# Designing a minibinder against a PadR family regulator

The target is a PadR family transcriptional regulator from Oscillospiraceae.

Target sequence: MAIDTFKKGSIEMLTLLIMRETDIYGYQLVHLLKERSKGIITVQEGSLYPLLYRMVDAGYISGRDETVETKFGRRRTRVVYYMEPKGILRLEQLEKEYYEVQEGIENVFRYSQEHRSESSGWTGG

Starting binder: MEEDESEEERELRAYARYIALRILDHELDKKYEELEKSGASEEEYRRKDEKLDEIYDRYKELVKNSPPEEFDRLLEEYKRELEEV

A model of the two together, with the target as the first chain:
Amino acid sequence: MAIDTFKKGSIEMLTLLIMRETDIYGYQLVHLLKERSKGIITVQEGSLYPLLYRMVDAGYISGRDETVETKFGRRRTRVVYYMEPKGILRLEQLEKEYYEVQEGIENVFRYSQEHRSESSGWTGG
Amino acid sequence: MEEDESEEERELRAYARYIALRILDHELDKKYEELEKSGASEEEYRRKDEKLDEIYDRYKELVKNSPPEEFDRLLEEYKRELEEV
């Protein structure tokens, strides 16, 4: 199964789902996606940051500089992302579309199962 | 030789630079997590912390001042230097 292709269409939605609960930095997002999907969803950094850039450009999320301290007090910075109100609406749209597609897929599966004898192409068979 | 870039080319180059800088941050966060989990002594932690900072600052400047064609190479070198810490 081409899990990576399927994941690409879902990663924006899942990112917004996580950000509804907490502000995140990019490395943390990779961990949360993998942990919460029980290892099924992994995202490479080369794919992650283009996505985050697009979401910022669309106004769904924003980034801020955050100063953190290392264990013995030295300071460093990183970019932390948080959800914008427009991102909440985007998430609602993506969830609706996701479940509509899932329903459509199930309808097709159900049709195939209900019409299997017709699709075989043999009246006696 | 000085050549004018199209506006689209400038935007693509700025985008590439932004992405490269975020990847530097990503790999640094990963390395600090490893360091935190390593059980290093205070002396070893401080030494590695300073080394990571020096590497990050150096590559941050390299990415800021290099053409995007070099970013893949710079990122690979950066990752190797981080691994050696």

Every structure here, and every gain, loss or tie in binding, is computed rather than measured.

## Aromatic contacts on binder helices 1 and 2

Step 1 is Y15F/Y18F, and its predicted affinity stays about level with the starting design, our reference. Both helix 1 rings still lie against target Tyr53, and Phe15 keeps target Pro50, so the hydroxyls appear dispensable. The starting design remains the reference.

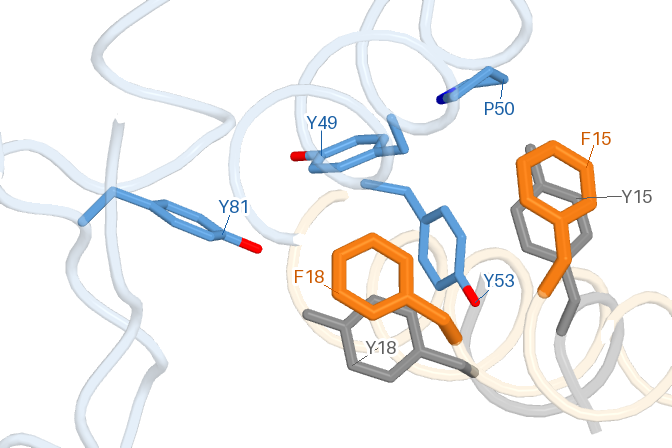
Y15F and Y18F by target Pro50 and Tyr53, with old side chains in gray, new ones in orange and target residues in blue. Here and below, any dashes link polar atoms that lie close in one sampled model; the text goes by what most predictions agree on, which may be fewer bonds.

Step 2, Y15F/D25L/Y32N, seems to hurt predicted binding badly. Binder Leu25 picks up target Val79, but Phe15 loses target Pro50 and the shorter Asn32 loses target Thr70. On helix 2, binder Asp49 also lets go of Thr70, and Arg46 of target Phe72. The large ring at 32 may help seat both helices, though this step cannot isolate it.

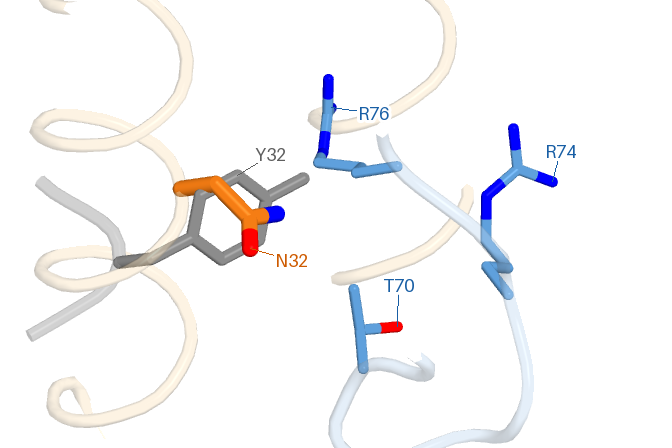
Y32N beside target Thr70, Arg74 and Arg76.

Step 3, E36D/Y45L/D49F, is predicted to leave binding about unchanged. Binder Leu45 keeps only target Phe72, giving up Thr70 and Lys71. Binder Phe49 covers all three, at the cost of the aspartate's hydrogen bond to Thr70 and salt bridge to target Arg74, while Asp36 pairs with Lys71. Gains and losses plausibly cancel, and the reference stays.

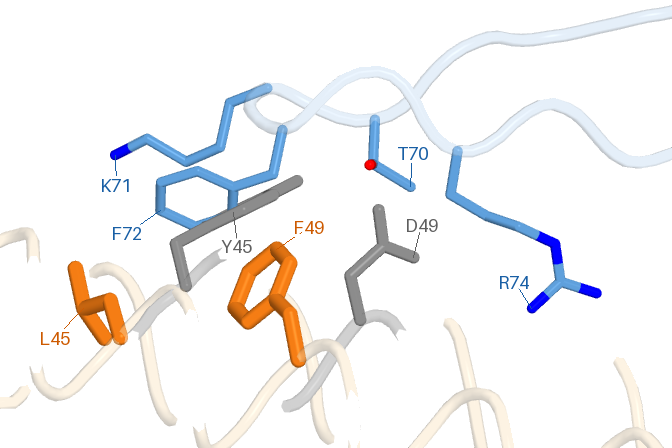
Y45L and D49F against target Thr70, Lys71, Phe72 and Arg74.

## Around target Glu45 and Arg76

Step 4 applies Y18F/I19V/E27R, and predicted binding goes up. Binder Glu27 sits near target Glu45, like charge against like, whereas Arg27 lies along it and forms a salt bridge. Binder Phe18 adds target Leu52, and Val19 keeps target Tyr49 and Pro50. Turning repulsion into attraction is a likely contributor, although the mutations arrive together. This variant becomes the reference.

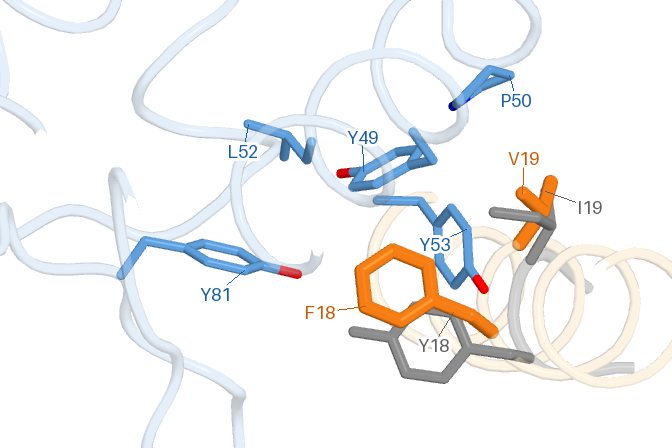
Y18F and I19V among target Tyr49, Pro50, Leu52 and Tyr53.

In step 5, the L28I/D53M variant's predicted affinity roughly matches the reference. Binder Met53 trades a salt bridge with target Arg74 for packing along Arg74 and Arg76, whose long side chains offer nonpolar surface. Binder Ile28 also reaches Arg76, but Tyr32 loses it. The exchange looks even and is not kept.

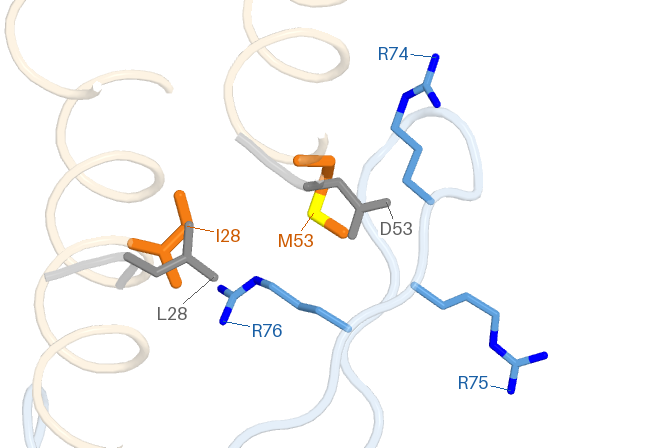
L28I and D53M near target Arg74 and Arg76.

Step 6, R27S/E42L, appears to do heavy damage to modelled binding. Binder Ser27, short and uncharged, loses the salt bridge and packing with target Glu45. On helix 2, Leu42 fails to hold the glutamate's contact with target Phe72. The result fits a useful role for Arg27, though either loss could contribute.

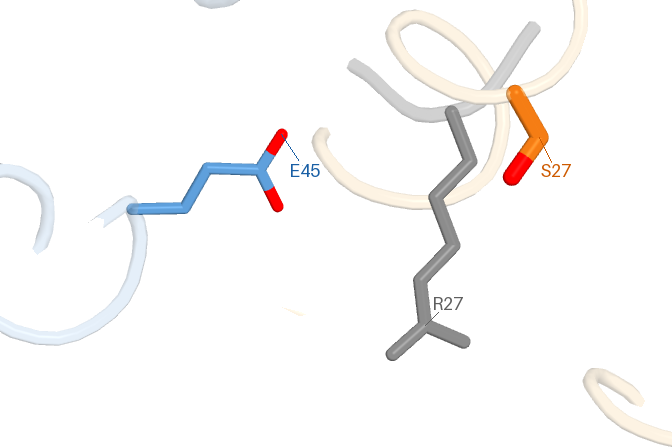
R27S opposite target Glu45.

Step 7, I23N/L28Y, is predicted to give a much poorer binder than the reference. Binder Ile23 rests on target Glu45, which Asn23 only grazes, and binder Arg27 stops packing there too. The new Tyr28 meets target Arg76 without making up the difference. A nonpolar residue at 23 may support the neighbouring charge pair.

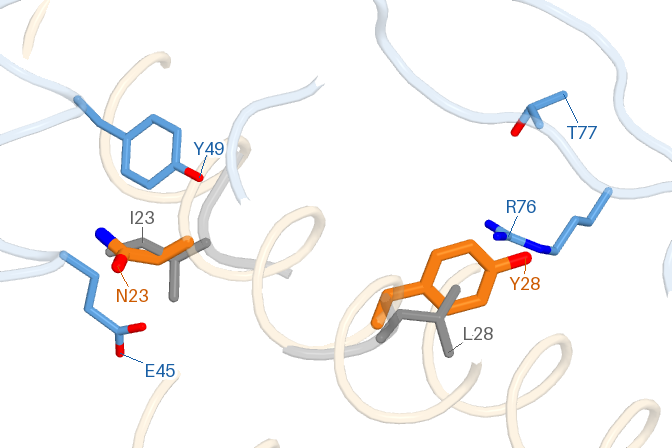
I23N and L28Y with target Glu45, Tyr49 and Arg76.

## Target Tyr27, Tyr53 and the strands around Phe72

With E33I/Y45R/R46Y in step 8, binding is expected to go down. Binder Ile33 still touches target Tyr27 but cannot make the glutamate's hydrogen bonds to Tyr27 and His31. Binder Arg45 puts positive charge beside target Lys71 and loses both Thr70 and the hydrogen bond to the Lys71 backbone. Binder Tyr46 simply inherits target Phe72. Lost polar bonds and repulsion could each explain the drop.

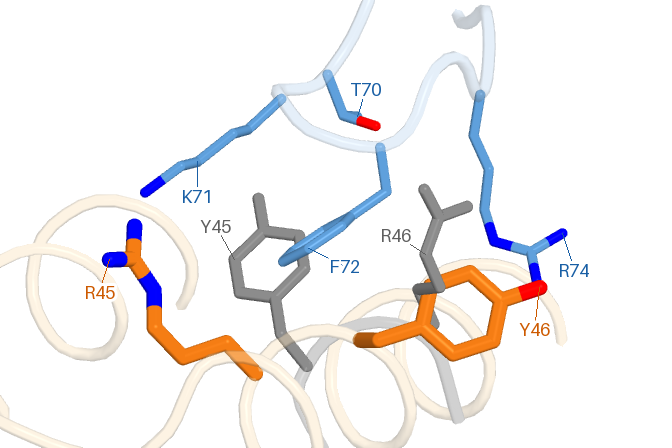
Y45R and R46Y by target Thr70, Lys71 and Phe72.

In step 9, the predicted affinity of F18L/D53P sinks far below the reference. Binder Leu18 loses the ring's hold on target Leu52 and Tyr53, and binder Val19 and Arg22 come away from target Tyr49. Binder Pro53 gives up target Arg74 and, lacking a backbone NH, may also disturb helix 2. Both ends of the interface suffer.

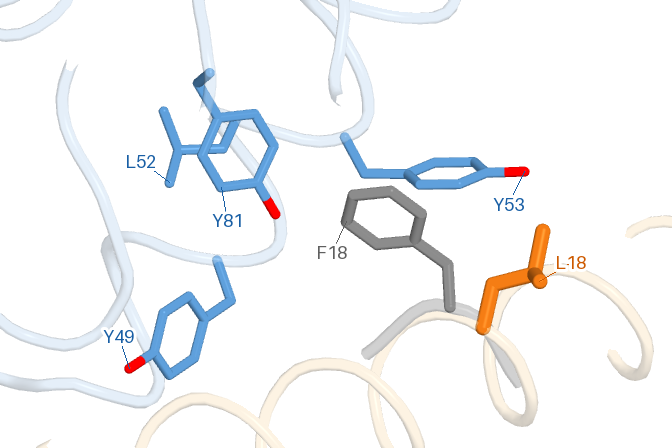
F18L near target Tyr49, Leu52, Tyr53 and Tyr81.

Step 10, E33R/D49N, looks very harmful to predicted binding. Binder Arg33 keeps contact with target Tyr27 but not the hydrogen bonds to it and His31. Asn49, similar in size to aspartate but neutral, loses target Thr70 and Arg74, and binder Tyr32 and Tyr45 also leave Thr70. Phe49 is tolerated in step 3, so this position may need either the charge or enough bulk to replace it.

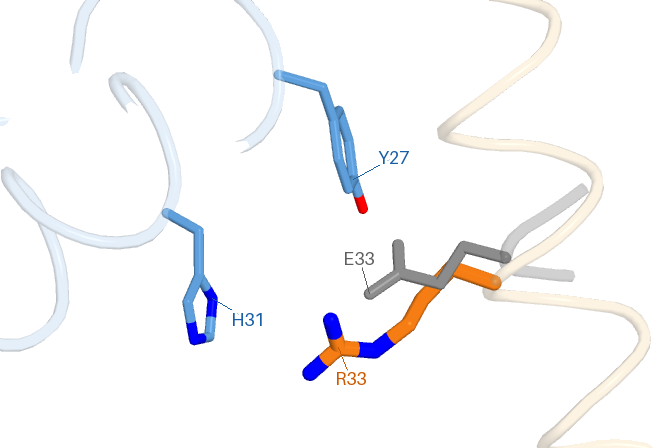
E33R facing target Tyr27 and His31.

Step 11, D29I/E42I, is predicted to leave the binder much weaker. Binder Asp29 lies against target Tyr25 and Tyr27 and forms a salt bridge with Arg76, while Ile29 retains only Tyr27. Binder Ile42 still meets target Phe72, but Tyr32 and Tyr45 again lose target Thr70. Removing an acid from this basic patch is the more obvious suspect.

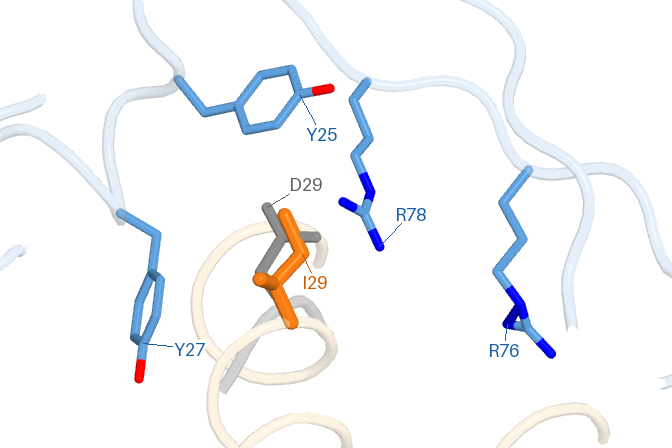
D29I among target Tyr25, Tyr27, Arg76 and Arg78.

Step 12 applies F18Y/E33K/Y56L, and computed binding falls. Binder Tyr18 gains a hydrogen bond to target Tyr81 but loses Leu52. Binder Lys33, like the other replacements there, forfeits the hydrogen bonds to target Tyr27 and His31. Binder position 56 has no stable contact before or after. The pattern suggests that packing alone cannot replace the glutamate at 33.

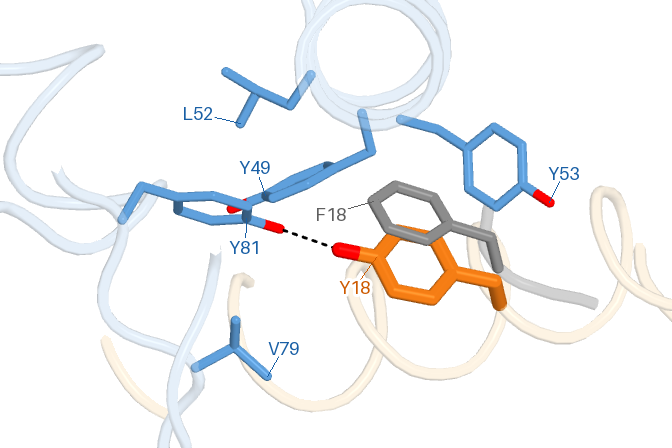
F18Y with target Leu52, Tyr53 and Tyr81.

In step 13, the V19L/E42R/D49G variant's modelled affinity drops well beneath the reference. Binder Leu19 and Arg42 keep their predecessors' partners. Gly49 has only a backbone hydrogen bond to target Arg74, with no salt bridge or Thr70 contact, and binder Tyr32 and Tyr45 lose Thr70 as well. Glycine supplies neither charge nor bulk, which fits the reading of step 10.

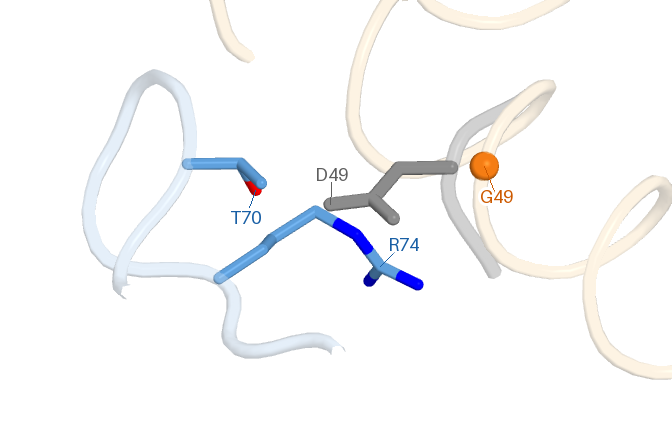
D49G beside target Thr70 and Arg74.

## The middle of helix 1 and the Phe72 loop

Step 14, R22M/D29Y/Y45M, seems to weaken predicted binding sharply. Binder Met22 keeps target Tyr49 and swaps Val79 for Gly26 and Tyr81. Binder Tyr29 loses target Tyr25 and the Arg76 salt bridge, and Met45 holds only target Phe72. Since leucine at 45 is tolerated with the same reduced contact, though alongside Phe49, suspicion leans toward the lost acid at 29.

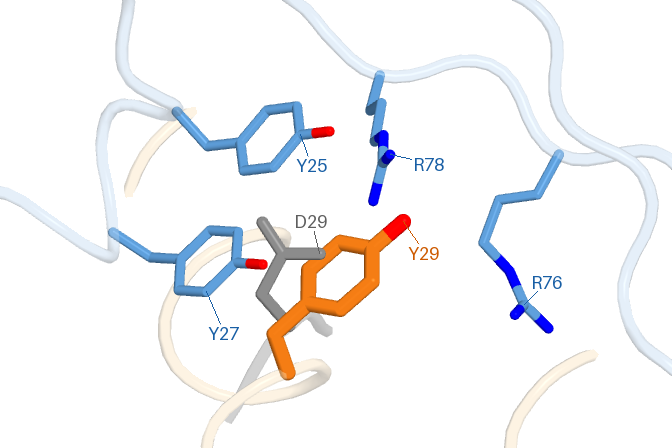
D29Y near target Tyr25, Tyr27, Arg76 and Arg78.

Step 15, E42W/E50R, is predicted to bind less well than the reference. Binder Trp42 touches target Phe72 just as the glutamate does, and binder position 50 stays off the target. Binder Tyr45, however, loses target Thr70 and its hydrogen bond to the Lys71 backbone. The bulky indole may shift this loop, but the contacts do not settle the cause.

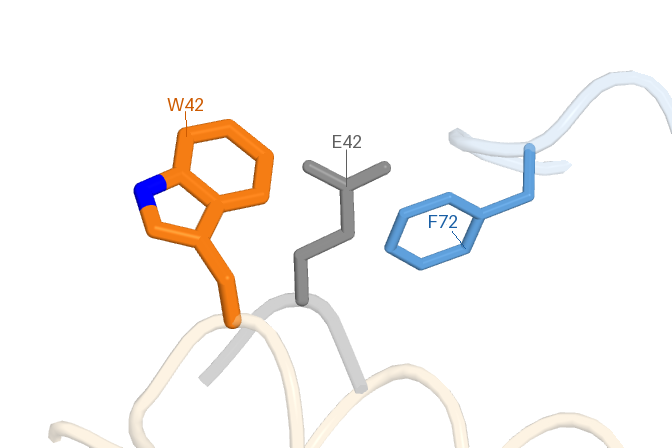
E42W against target Phe72.

With R22G/D29E in step 16, binding is expected to rise. Binder Glu29, one methylene longer than aspartate, keeps target Tyr25 and Tyr27 and forms salt bridges with both Arg76 and Arg78. Gly22 gives up most of the arginine's contact with target Tyr49 and Val79, yet binder Phe18 now reaches target Val56 and Tyr81. Better acid reach and more room for the ring may both contribute. This variant is the new reference.

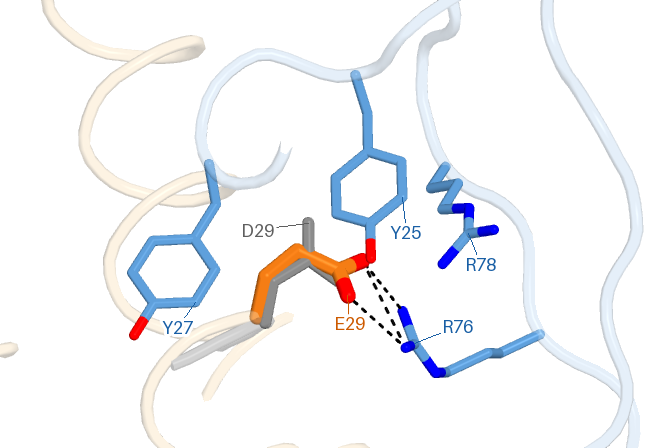
D29E with target Tyr25, Tyr27, Arg76 and Arg78.

In step 17, the predicted affinity of G22L/I23N/E29Y falls far short of the reference. Binder Leu22 gains target Gly26, Tyr49 and Tyr81, but Tyr29 loses Tyr25 and the salt bridges to Arg76 and Arg78. Asn23 again gives up target Glu45, as does the packing of binder Arg27, and binder His26 stops packing against target Val30 and Tyr49. Extra nonpolar contact at 22 apparently cannot offset these losses.

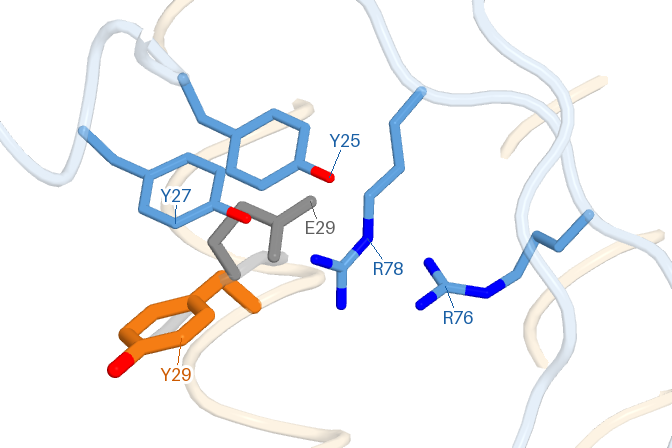
E29Y by target Tyr25, Tyr27, Arg76 and Arg78.

Step 18, A14S/R46E, seems to do essentially nothing to predicted binding. Binder Ser14 only brushes target Tyr53, as the alanine does. Binder Glu46 lies against target Phe72 despite the charge reversal, suggesting that this contact depends little on charge. The reference stands.

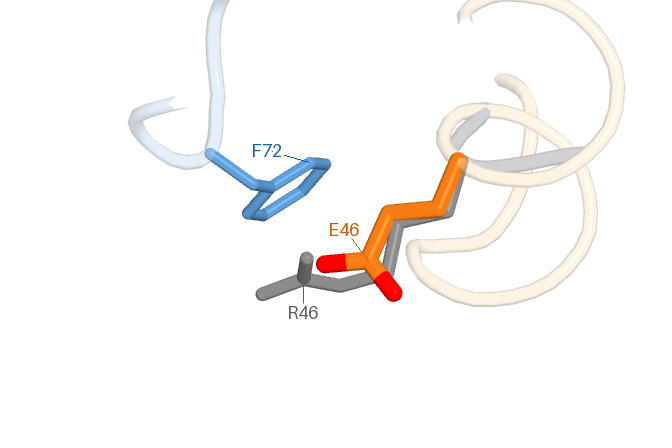
R46E next to target Phe72.

## The interface as a whole

The best design is the step 16 variant, carrying Y18F/I19V/R22G/E27R/D29E. It is predicted to bind far better than the starting design, and its interface is modelled with confidence.

Final binder: MEEDESEEERELRAYARFVALGILDHRLEKKYEELEKSGASEEEYRRKDEKLDEIYDRYKELVKNSPPEEFDRLLEEYKRELEEV

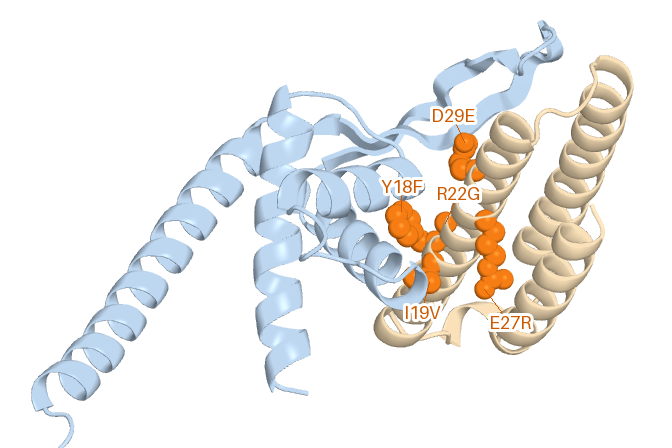
The final complex, with the target in pale blue, the binder in pale orange and side chains that differ from the start as orange spheres.

Most mutations are tested in groups, so preferences at single positions are inferences. On helix 1, the predictions favor aromatic rings at 15 and 18 over target Pro50, Leu52 and Tyr53, with Phe18 also reaching Val56 and Tyr81. Nonpolar side chains suit 19 and 23, and glycine at 22 may leave useful room. The middle of the helix favors matched charges: arginine at 27 for target Glu45, an acid at 29 for target Arg76 and Arg78, and glutamate at 33 for hydrogen bonds to target Tyr27 and His31. Binder His26, never varied, sits among target Tyr27, Val30, Glu45 and Tyr49.

Along the target's strands, the predictions favor keeping Thr70 covered, which binder Tyr32, Tyr45 and Asp49 do together, with Asp49 also pairing with target Arg74. Phenylalanine at 49 is tolerated alongside E36D/Y45L, and positions 46 and 53 allow some variety. Every variant replacing binder Glu42 is predicted to bind worse, though the contacts give no consistent reason.

The predictions argue against uncharged residues at 29, losing the acid at 33, asparagine at 23 or 32, serine at 27, and small neutral residues at 49. They also disfavor leucine at 18, proline within helix 2, and like charges facing target Glu45 or Lys71.